Client: Which surface of the target does the binder cover?

Consultant: In the models, a patch formed by a strand, a short helix and nearby loops. The structures and binding effects here all come from computer prediction rather than measurement.

Client: The target is an iron-sulphur cluster biosynthesis protein from Thermoactinomycetaceae, possibly just one domain: MEVYVTAEAKRVLLKKKPDSEAVLRVASMDEGCGCSADVWFEMNWDLPQETDVRFPAGEGLIVAVDPRSIPAFAPEVIVDYEKERGTFVLKNKNQIFLNHIYI

The starting binder is a nanobody, numbered sequentially along its chain: EVQLVESGGGQVETGGSLRLSCQASGSLSSLLLVAWFRQRPGKEREFVATIIISDGRITYGSSVKGRFTISRDNAKSTVYLQMNSLKPEDTAVYYCYAVSPSDQSWGQGTQVTVSS

The predicted pose of the binder on its target:
Amino acid sequence: MEVYVTAEAKRVLLKKKPDSEAVLRVASMDEGCGCSADVWFEMNWDLPQETDVRFPAGEGLIVAVDPRSIPAFAPEVIVDYEKERGTFVLKNKNQIFLNHIYI
Amino acid sequence: EVQLVESGGGQVETGGSLRLSCQASGSLSSLLLVAWFRQRPGKEREFVATIIISDGRITYGSSVKGRFTISRDNAKSTVYLQMNSLKPEDTAVYYCYAVSPSDQSWGQGTQVTVSS
């Protein structure tokens, strides 16, 4: 799996990073029942977990993904920033996972 | 860095079965997950199945659920994909994918061809 953070997204993320230990968590969520009916996505700052898959994005920025979320994002995920709206976007070539992200 | 080698691909008739193998260079216990992906002709690589090593949770893609089974043999450091009731649309290069705490790896792929 590849994780890309665009230059503008990285610039904004580095300004917003709450402390040196924080990771940017990118996640797919479900109801916890194993059903495929409802899946949603989240992105926010979080504490690192030992079970995280960590993707260094440069300058101390780390994108963290729980192993259970990998199938939802593979083979690639892009963290982008829409400057006019001031929001992040989580996407790949085929779809937008989450739009209008404020962190 | 974990190395992955797929094998077991080949040509089979519709309705047939194949078992793919993915051998890892180290112990499976050092991995977080192992997954199978496939790339059909002219398509992007798509999810087939995964197993989370720590808790044994298994997930299948909707197009293969009920027909394919992922399993493992820790002694052989190998993950399997048993493919039953094969259809022509299952024709693809099948890739093993593994994640460890420090890195991730893809295998070289193995071709599966399902003839009518």
């Amino acid at each position: 799996m590849e994780v890309y953070v665009t230059a503008e997204a990285k610039r904004v993320l580095l300004k917003k990073k709450p402390d040196s230990e924080a990771v940017l968590r990118v996640a797919s969520m479900d109801e916890g029942c194993g059903c495929s009916a409802d899946v949603w996505f989240e992105m926010n700052w979080d504490l690192p977990q030992e079970t995280d898959v960590r993707f260094p994005a440069g300058e101390g920025l780390i994108v963290a993904v729980d192993p259970r979320s990998i199938p939802a994002f593979a083979p690639e995920v892009i963290v982008d920033y829409e400057k006019e709206r001031g929001t992040f976007v989580l996407k790949n070539k085929n779809q937008i996972f989450l739009n209008h992200i404020y962190i | 860095e974990v190395q992955l080698v797929e094998s077991g691909g080949g040509q089979v008739e519709t309705g047939g079965s194949l078992r793919l193998s993915c051998q890892a260079s180290g112990s499976l216990s050092s991995l977080l997950l192992v997954a199978w992906f496939r790339q059909r002709p002219g398509k992007e690589r798509e999810f087939v199945a995964t197993i989370i090593i720590s808790d044994g949770r298994i997930t299948y893609g909707s197009s293969v659920k009920g027909r394919f089974t992922i399993s493992r043999d820790n002694a052989k450091s190998t993950v399997y994909l048993q493919m039953n009731s094969l259809k022509p649309e299952d024709t693809a290069v099948y890739y093993c994918y593994a994640v460890s705490p420090s890195d991730q790896s893809w295998g070289q792929g193995t071709q599966v061809t399902v003839s009518s």

Does Asp55Tyr, in the binder's CDR2, improve binding?

Consultant: No, it makes predicted binding worse. Neither this design nor the starting one, our first baseline, docks reliably, so contacts cannot explain it.

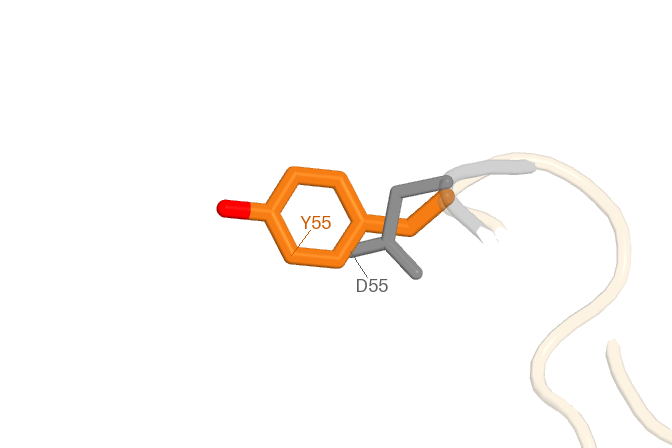
Asp55Tyr, with the old binder overlaid on the new pose and no target residue near enough to draw; close-ups show old side chains gray, new ones orange and target residues blue. The close-ups each come from a single predicted structure, whose polar contacts are dashed; only those that persist from model to model count as bonds in the text.

Client: Does Leu32Phe/Ile52Val/Asp55Gln push affinity up or down?

Consultant: Down, by prediction. CDR1 gains an aromatic ring while CDR2 loses a methyl group and a charge, but the placement remains uncertain.

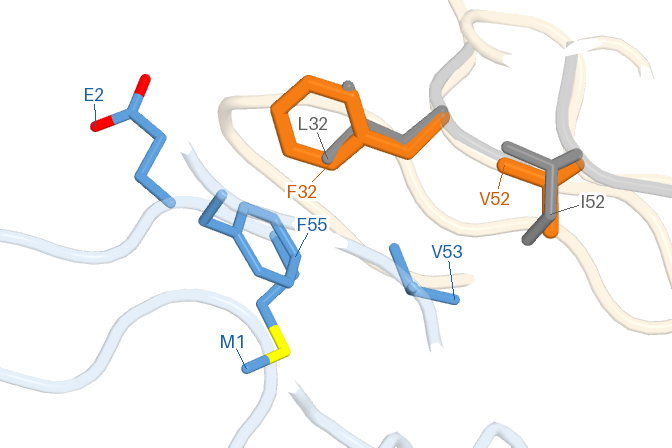
Leu32Phe and Ile52Val, old binder overlaid on the new pose, with target Met1, Val53 and Phe55.

Client: For Ile52Glu, which way does binding move?

Consultant: Downward in the model. A hydrophobic CDR2 side chain becomes charged, with no dependable interface to interpret.

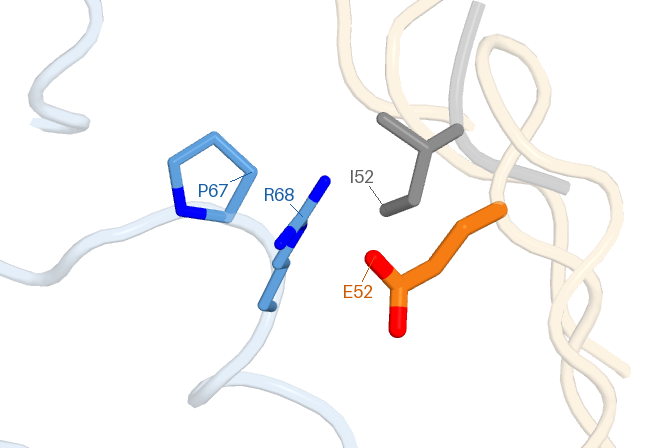
Ile52Glu with target Pro67 and Arg68.

Client: Is Leu32Gly expected to increase affinity?

Consultant: No, a decrease is expected. Glycine removes the side chain and can loosen CDR1, though the binding geometry is still unresolved.

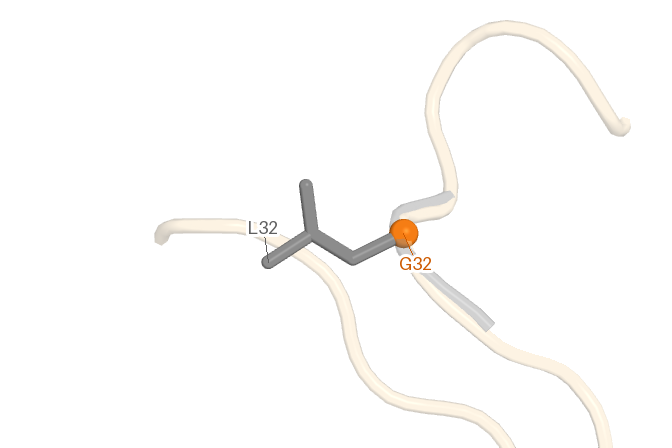
Leu32Gly, old binder overlaid on the new pose, with no target residue in range.

Client: Is Leu32Met/Leu33Ala/Thr50Pro worse than the baseline?

Consultant: Yes, it is predicted to be worse. Both CDR1 leucines change and proline constrains CDR2; without credible docking, the cause is unclear.

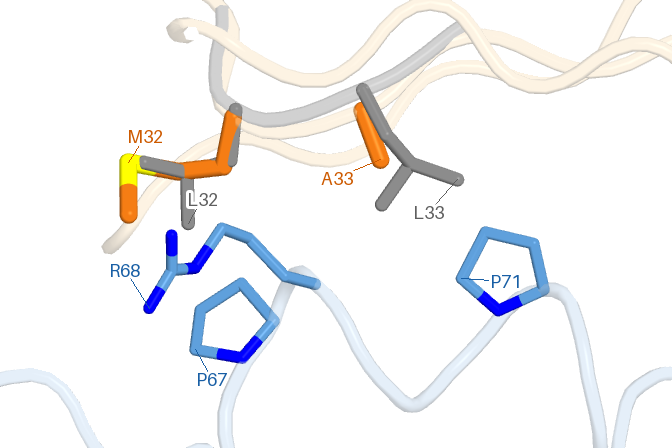
Leu32Met and Leu33Ala, old binder overlaid on the new pose, with target Pro67, Arg68 and Pro71.

Client: Does Leu33Lys/Tyr97Phe/Gln104Asn improve binding?

Consultant: No, modelled binding worsens. CDR1 gains a charge, while CDR3 loses a hydroxyl and shortens an amide side chain. Again, no trustworthy contacts emerge.

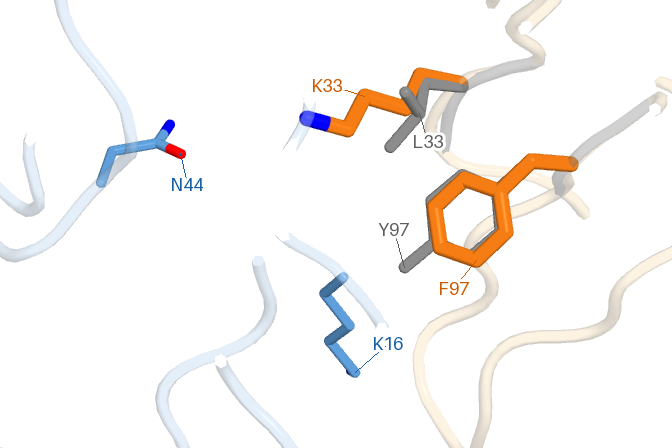
Tyr97Phe and Leu33Lys, old binder overlaid on the new pose, with target Lys16 and Asn44.

Client: I'd welcome your opinion on Leu33Phe/Tyr97Val/Gln104Met: up or down?

Consultant: Neither, the prediction suggests. These replacements are all hydrophobic, but a tie between two uncertainly placed binders says little about tolerance.

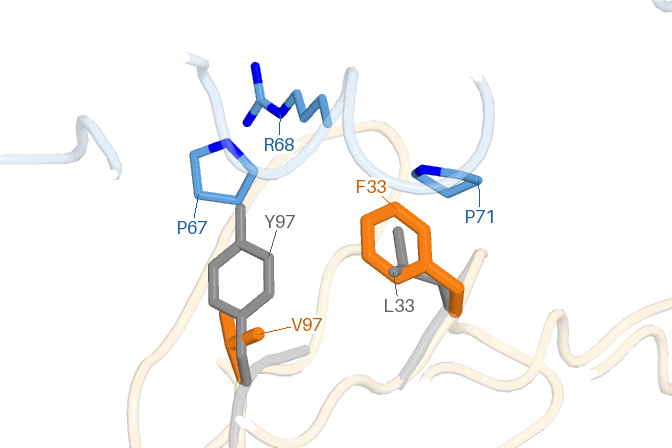
Leu33Phe and Tyr97Val, old binder overlaid on the new pose, with target Pro67, Arg68 and Pro71.

Client: What direction does binding take with Gln104Trp?

Consultant: Predicted binding deteriorates. A large ring replaces a flexible amide in CDR3, and the binder still finds no settled position.

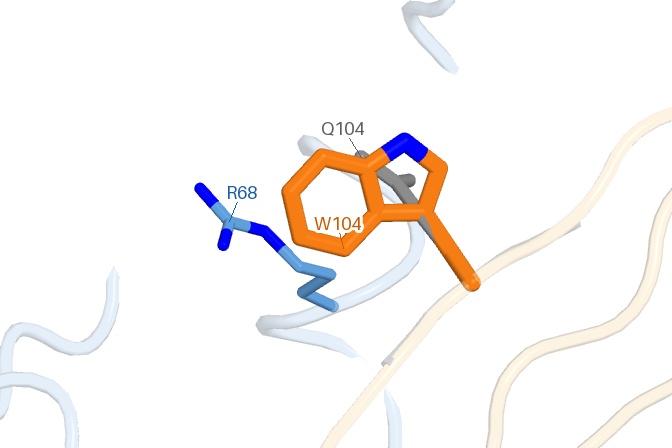
Gln104Trp, old binder overlaid on the new pose, with target Arg68.

Client: Is Ser102Tyr expected to increase affinity?

Consultant: Yes, an increase is expected, and this becomes the baseline. The binder now docks convincingly, with the CDR3 tyrosine grazing target Arg54. Aromatic rings suit arginine's flat, charged end, although so light a touch hardly explains the whole gain.

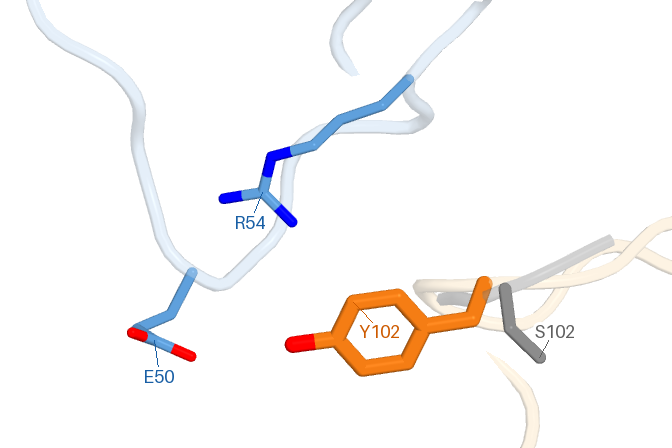
Ser102Tyr with target Glu50 and Arg54.

Client: Is Pro101Leu/Tyr102Asp/Gln104Asp worse than that baseline?

Consultant: Yes, worse in the model, and the docking becomes unreliable. Binder Pro101 brushes target Glu50, Asp52 and Arg54 in the baseline, while binder Gln104 rests on target Met1 and hydrogen-bonds to its backbone. Losing that bond or the new tyrosine could matter, but the effects are inseparable.

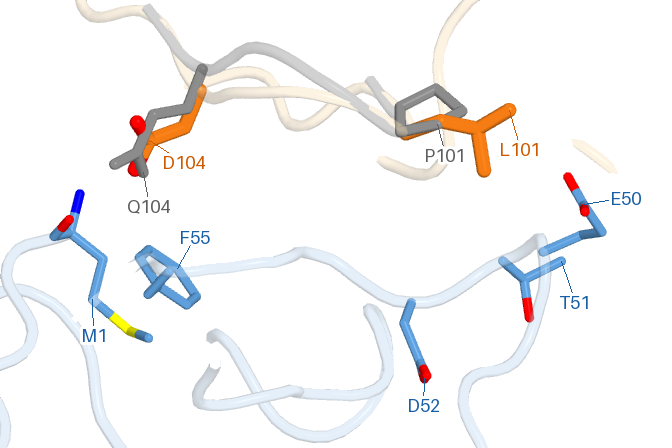
Gln104Asp and Pro101Leu, overlaid on the earlier pose, with target Met1, Glu50, Asp52 and Phe55.

Client: Does Arg57Glu improve binding?

Consultant: Yes, predicted binding improves, so it is carried forward. In CDR2, Arg57 forms a salt bridge with target Asp30 but sits near the like-charged target Arg68. Glutamate lies against Arg68 and pairs with it, apparently turning repulsion into attraction. Binder Leu32 also gains contact with target Val53, and CDR3 engages target Arg54 through Pro101's backbone and Tyr102's ring, although binder Tyr97 leaves target Ile70.

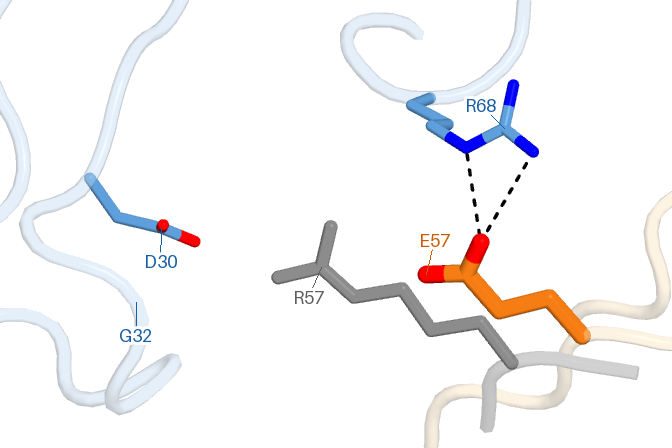
Arg57Glu with target Asp30, Gly32 and Arg68.

Client: Does Leu32Lys push affinity up or down?

Consultant: Down, as computed. Leucine nestles against target Thr51, Val53 and Pro67. Lysine keeps only Val53 of those and hydrogen-bonds to the backbone of target Glu50, while binder Val99 takes over from Leu33 at target Ile70. One polar bond probably fails to repay the lost hydrophobic fit.

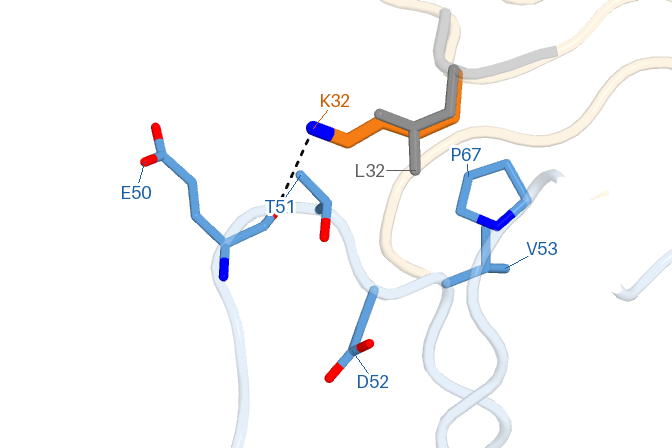
Leu32Lys with target Glu50, Thr51, Val53 and Pro67.

Client: For Ser54Thr, which way does binding move?

Consultant: No real change is predicted, and the baseline stays. Neither side chain at this CDR2 position touches the target consistently, so the extra methyl seems to have nothing to do.

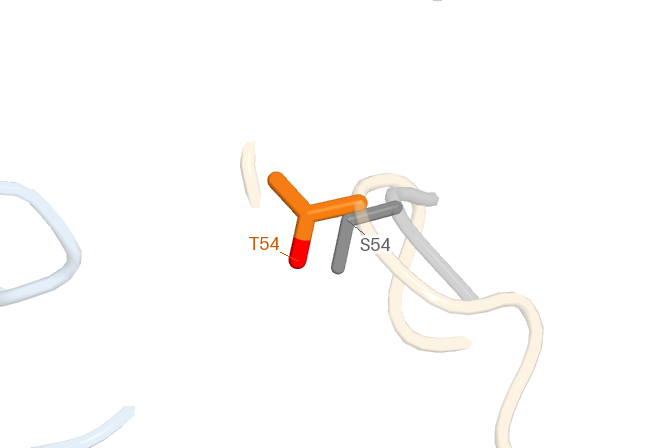
Ser54Thr, with no target residue close enough to show.

Client: Is Ser54Thr/Asp55Tyr/Pro101Thr expected to increase affinity?

Consultant: Yes, a large increase is expected, and all three join the baseline. Binder Thr54 now reaches target Thr51. Tyr55 gives up aspartate's salt bridge to target Arg68, instead lying against Arg68 and target Asp66 and hydrogen-bonding to the latter. Thr101 retains proline's backbone bond to target Arg54 and adds close contact, while binder Tyr102 gains a hydrogen bond to that arginine. Binder Leu32 and Leu33 both leave target Pro67.

No single replacement can take the credit. Ser54Thr alone is neutral and Asp55Tyr harms the starting design in the predictions, so context seems to matter.

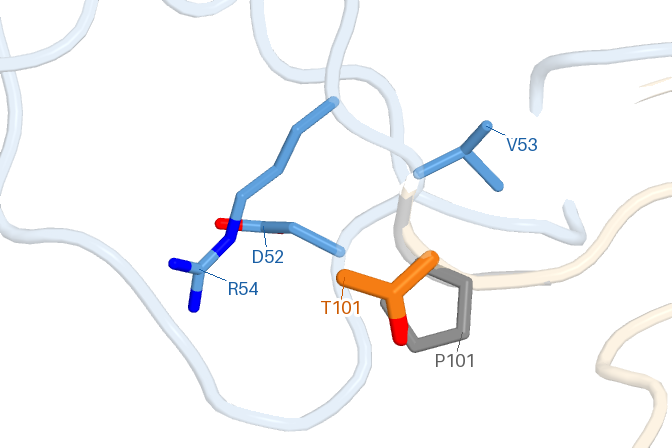
Pro101Thr with target Asp52, Val53 and Arg54.

Client: Is Thr101Tyr worse than the baseline?

Consultant: Yes, it is predicted to be far worse. Tyrosine still contacts and hydrogen-bonds to target Arg54, but the bond between the two backbones disappears, as does binder Tyr102's bond to that arginine. The larger ring may upset how the loop meets the strand.

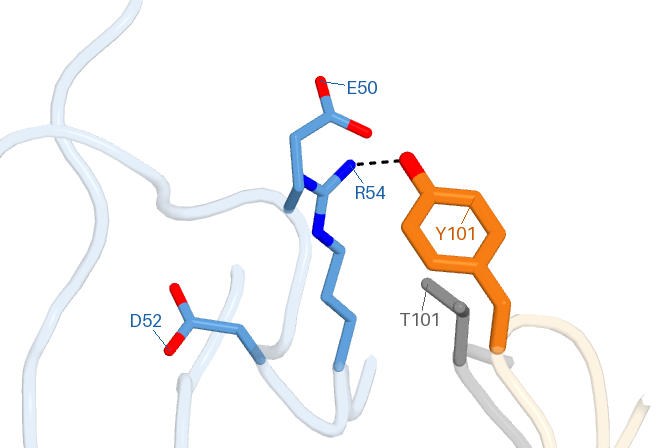
Thr101Tyr with target Glu50, Asp52 and Arg54.

Client: Does Leu33Ile improve binding?

Consultant: No, modelled binding becomes much worse. Both isomers lean on target Ile70, so the contacts don't explain it. Branching closer to the backbone might disturb CDR1's shape.

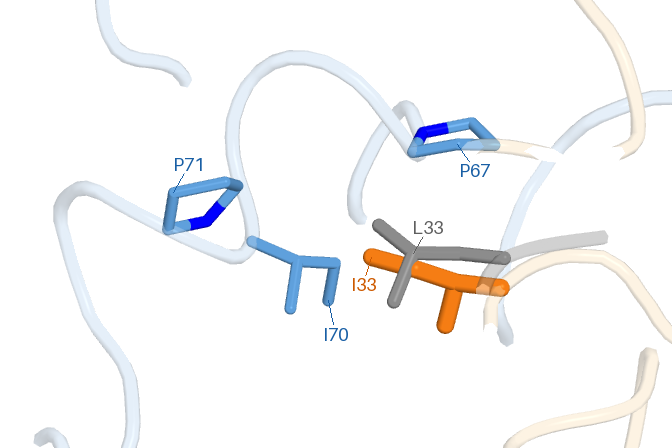
Leu33Ile with target Pro67, Ile70 and Pro71.

Client: Your opinion on Tyr97Asn: up or down?

Consultant: Sharply down in the prediction. Tyrosine lies against target Met1 and hydrogen-bonds to its backbone; with asparagine, the binder has no reliable placement. The shorter side chain probably lacks both the reach and the ring surface.

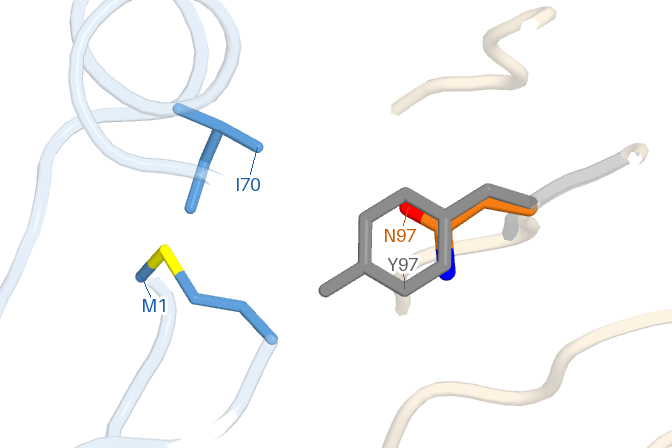
Tyr97Asn, overlaid on the earlier pose, with target Met1 and Ile70.

Client: What direction does binding take with Leu32Ile/Thr101Ser/Tyr102Lys?

Consultant: Steeply downward, by prediction. Ile32 keeps target Val53 and adds Pro67, but Ser101 and Lys102 make no lasting contact, abandoning target Arg54 and Pro56. In CDR2, Thr54 loses target Thr51 and Tyr55 loses target Asp66. Added contacts of binder Leu33 with Pro67 and binder Glu57 with Arg68 seem insufficient. Lysine may be repelled by Arg54, but no replacement is isolated.

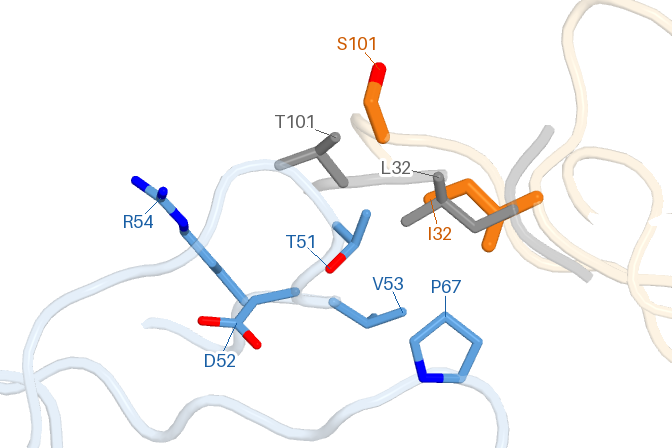
Leu32Ile and Thr101Ser with target Val53, Arg54 and Pro67.

Client: Which design is best overall?

Consultant: The one carrying Ser54Thr/Asp55Tyr/Arg57Glu/Pro101Thr/Ser102Tyr, which has a confidently modelled interface and far better predicted binding than the start: EVQLVESGGGQVETGGSLRLSCQASGSLSSLLLVAWFRQRPGKEREFVATIIITYGEITYGSSVKGRFTISRDNAKSTVYLQMNSLKPEDTAVYYCYAVSTYDQSWGQGTQVTVSS

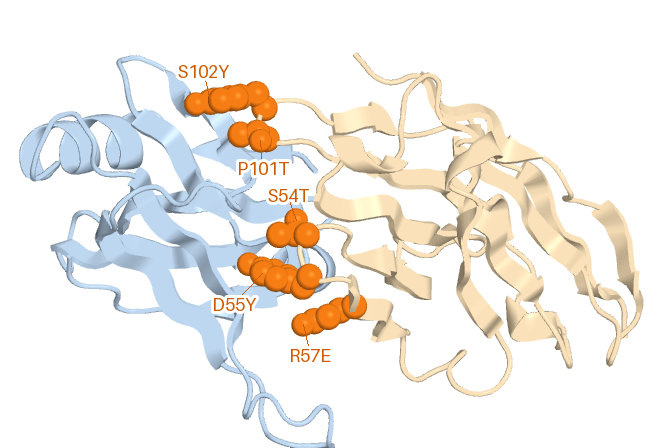
The final complex, target pale blue and binder pale orange, with side chains that differ from the start as orange spheres.

Client: So what does this target want from a binder?

Consultant: The predictions favor partners for two target arginines. At Arg54, that means a compact residue at binder 101 making a backbone bond, beside a tyrosine at 102 that also covers target Pro56. At Arg68, it means an acid at binder 57, with Tyr55 spanning Arg68 and target Asp66 and binder Thr54 touching target Thr51.

Hydrophobic side chains fill out the modelled interface: binder Leu32 and Val99 on target Val53, Leu33 on Ile70, and Ile52 on Pro67 and Arg68. Framework Phe47, Phe37 and Trp106 cover target Pro71, Ala74 and Pro75, respectively. Binder Tyr97 and Gln104 hold target Met1 through close contact and hydrogen bonds to its backbone.

On the binder, the predictions argue against positive charge at 32 or 57, isoleucine at 33, a bulky ring at 101, and trading Tyr97 for a short polar side chain.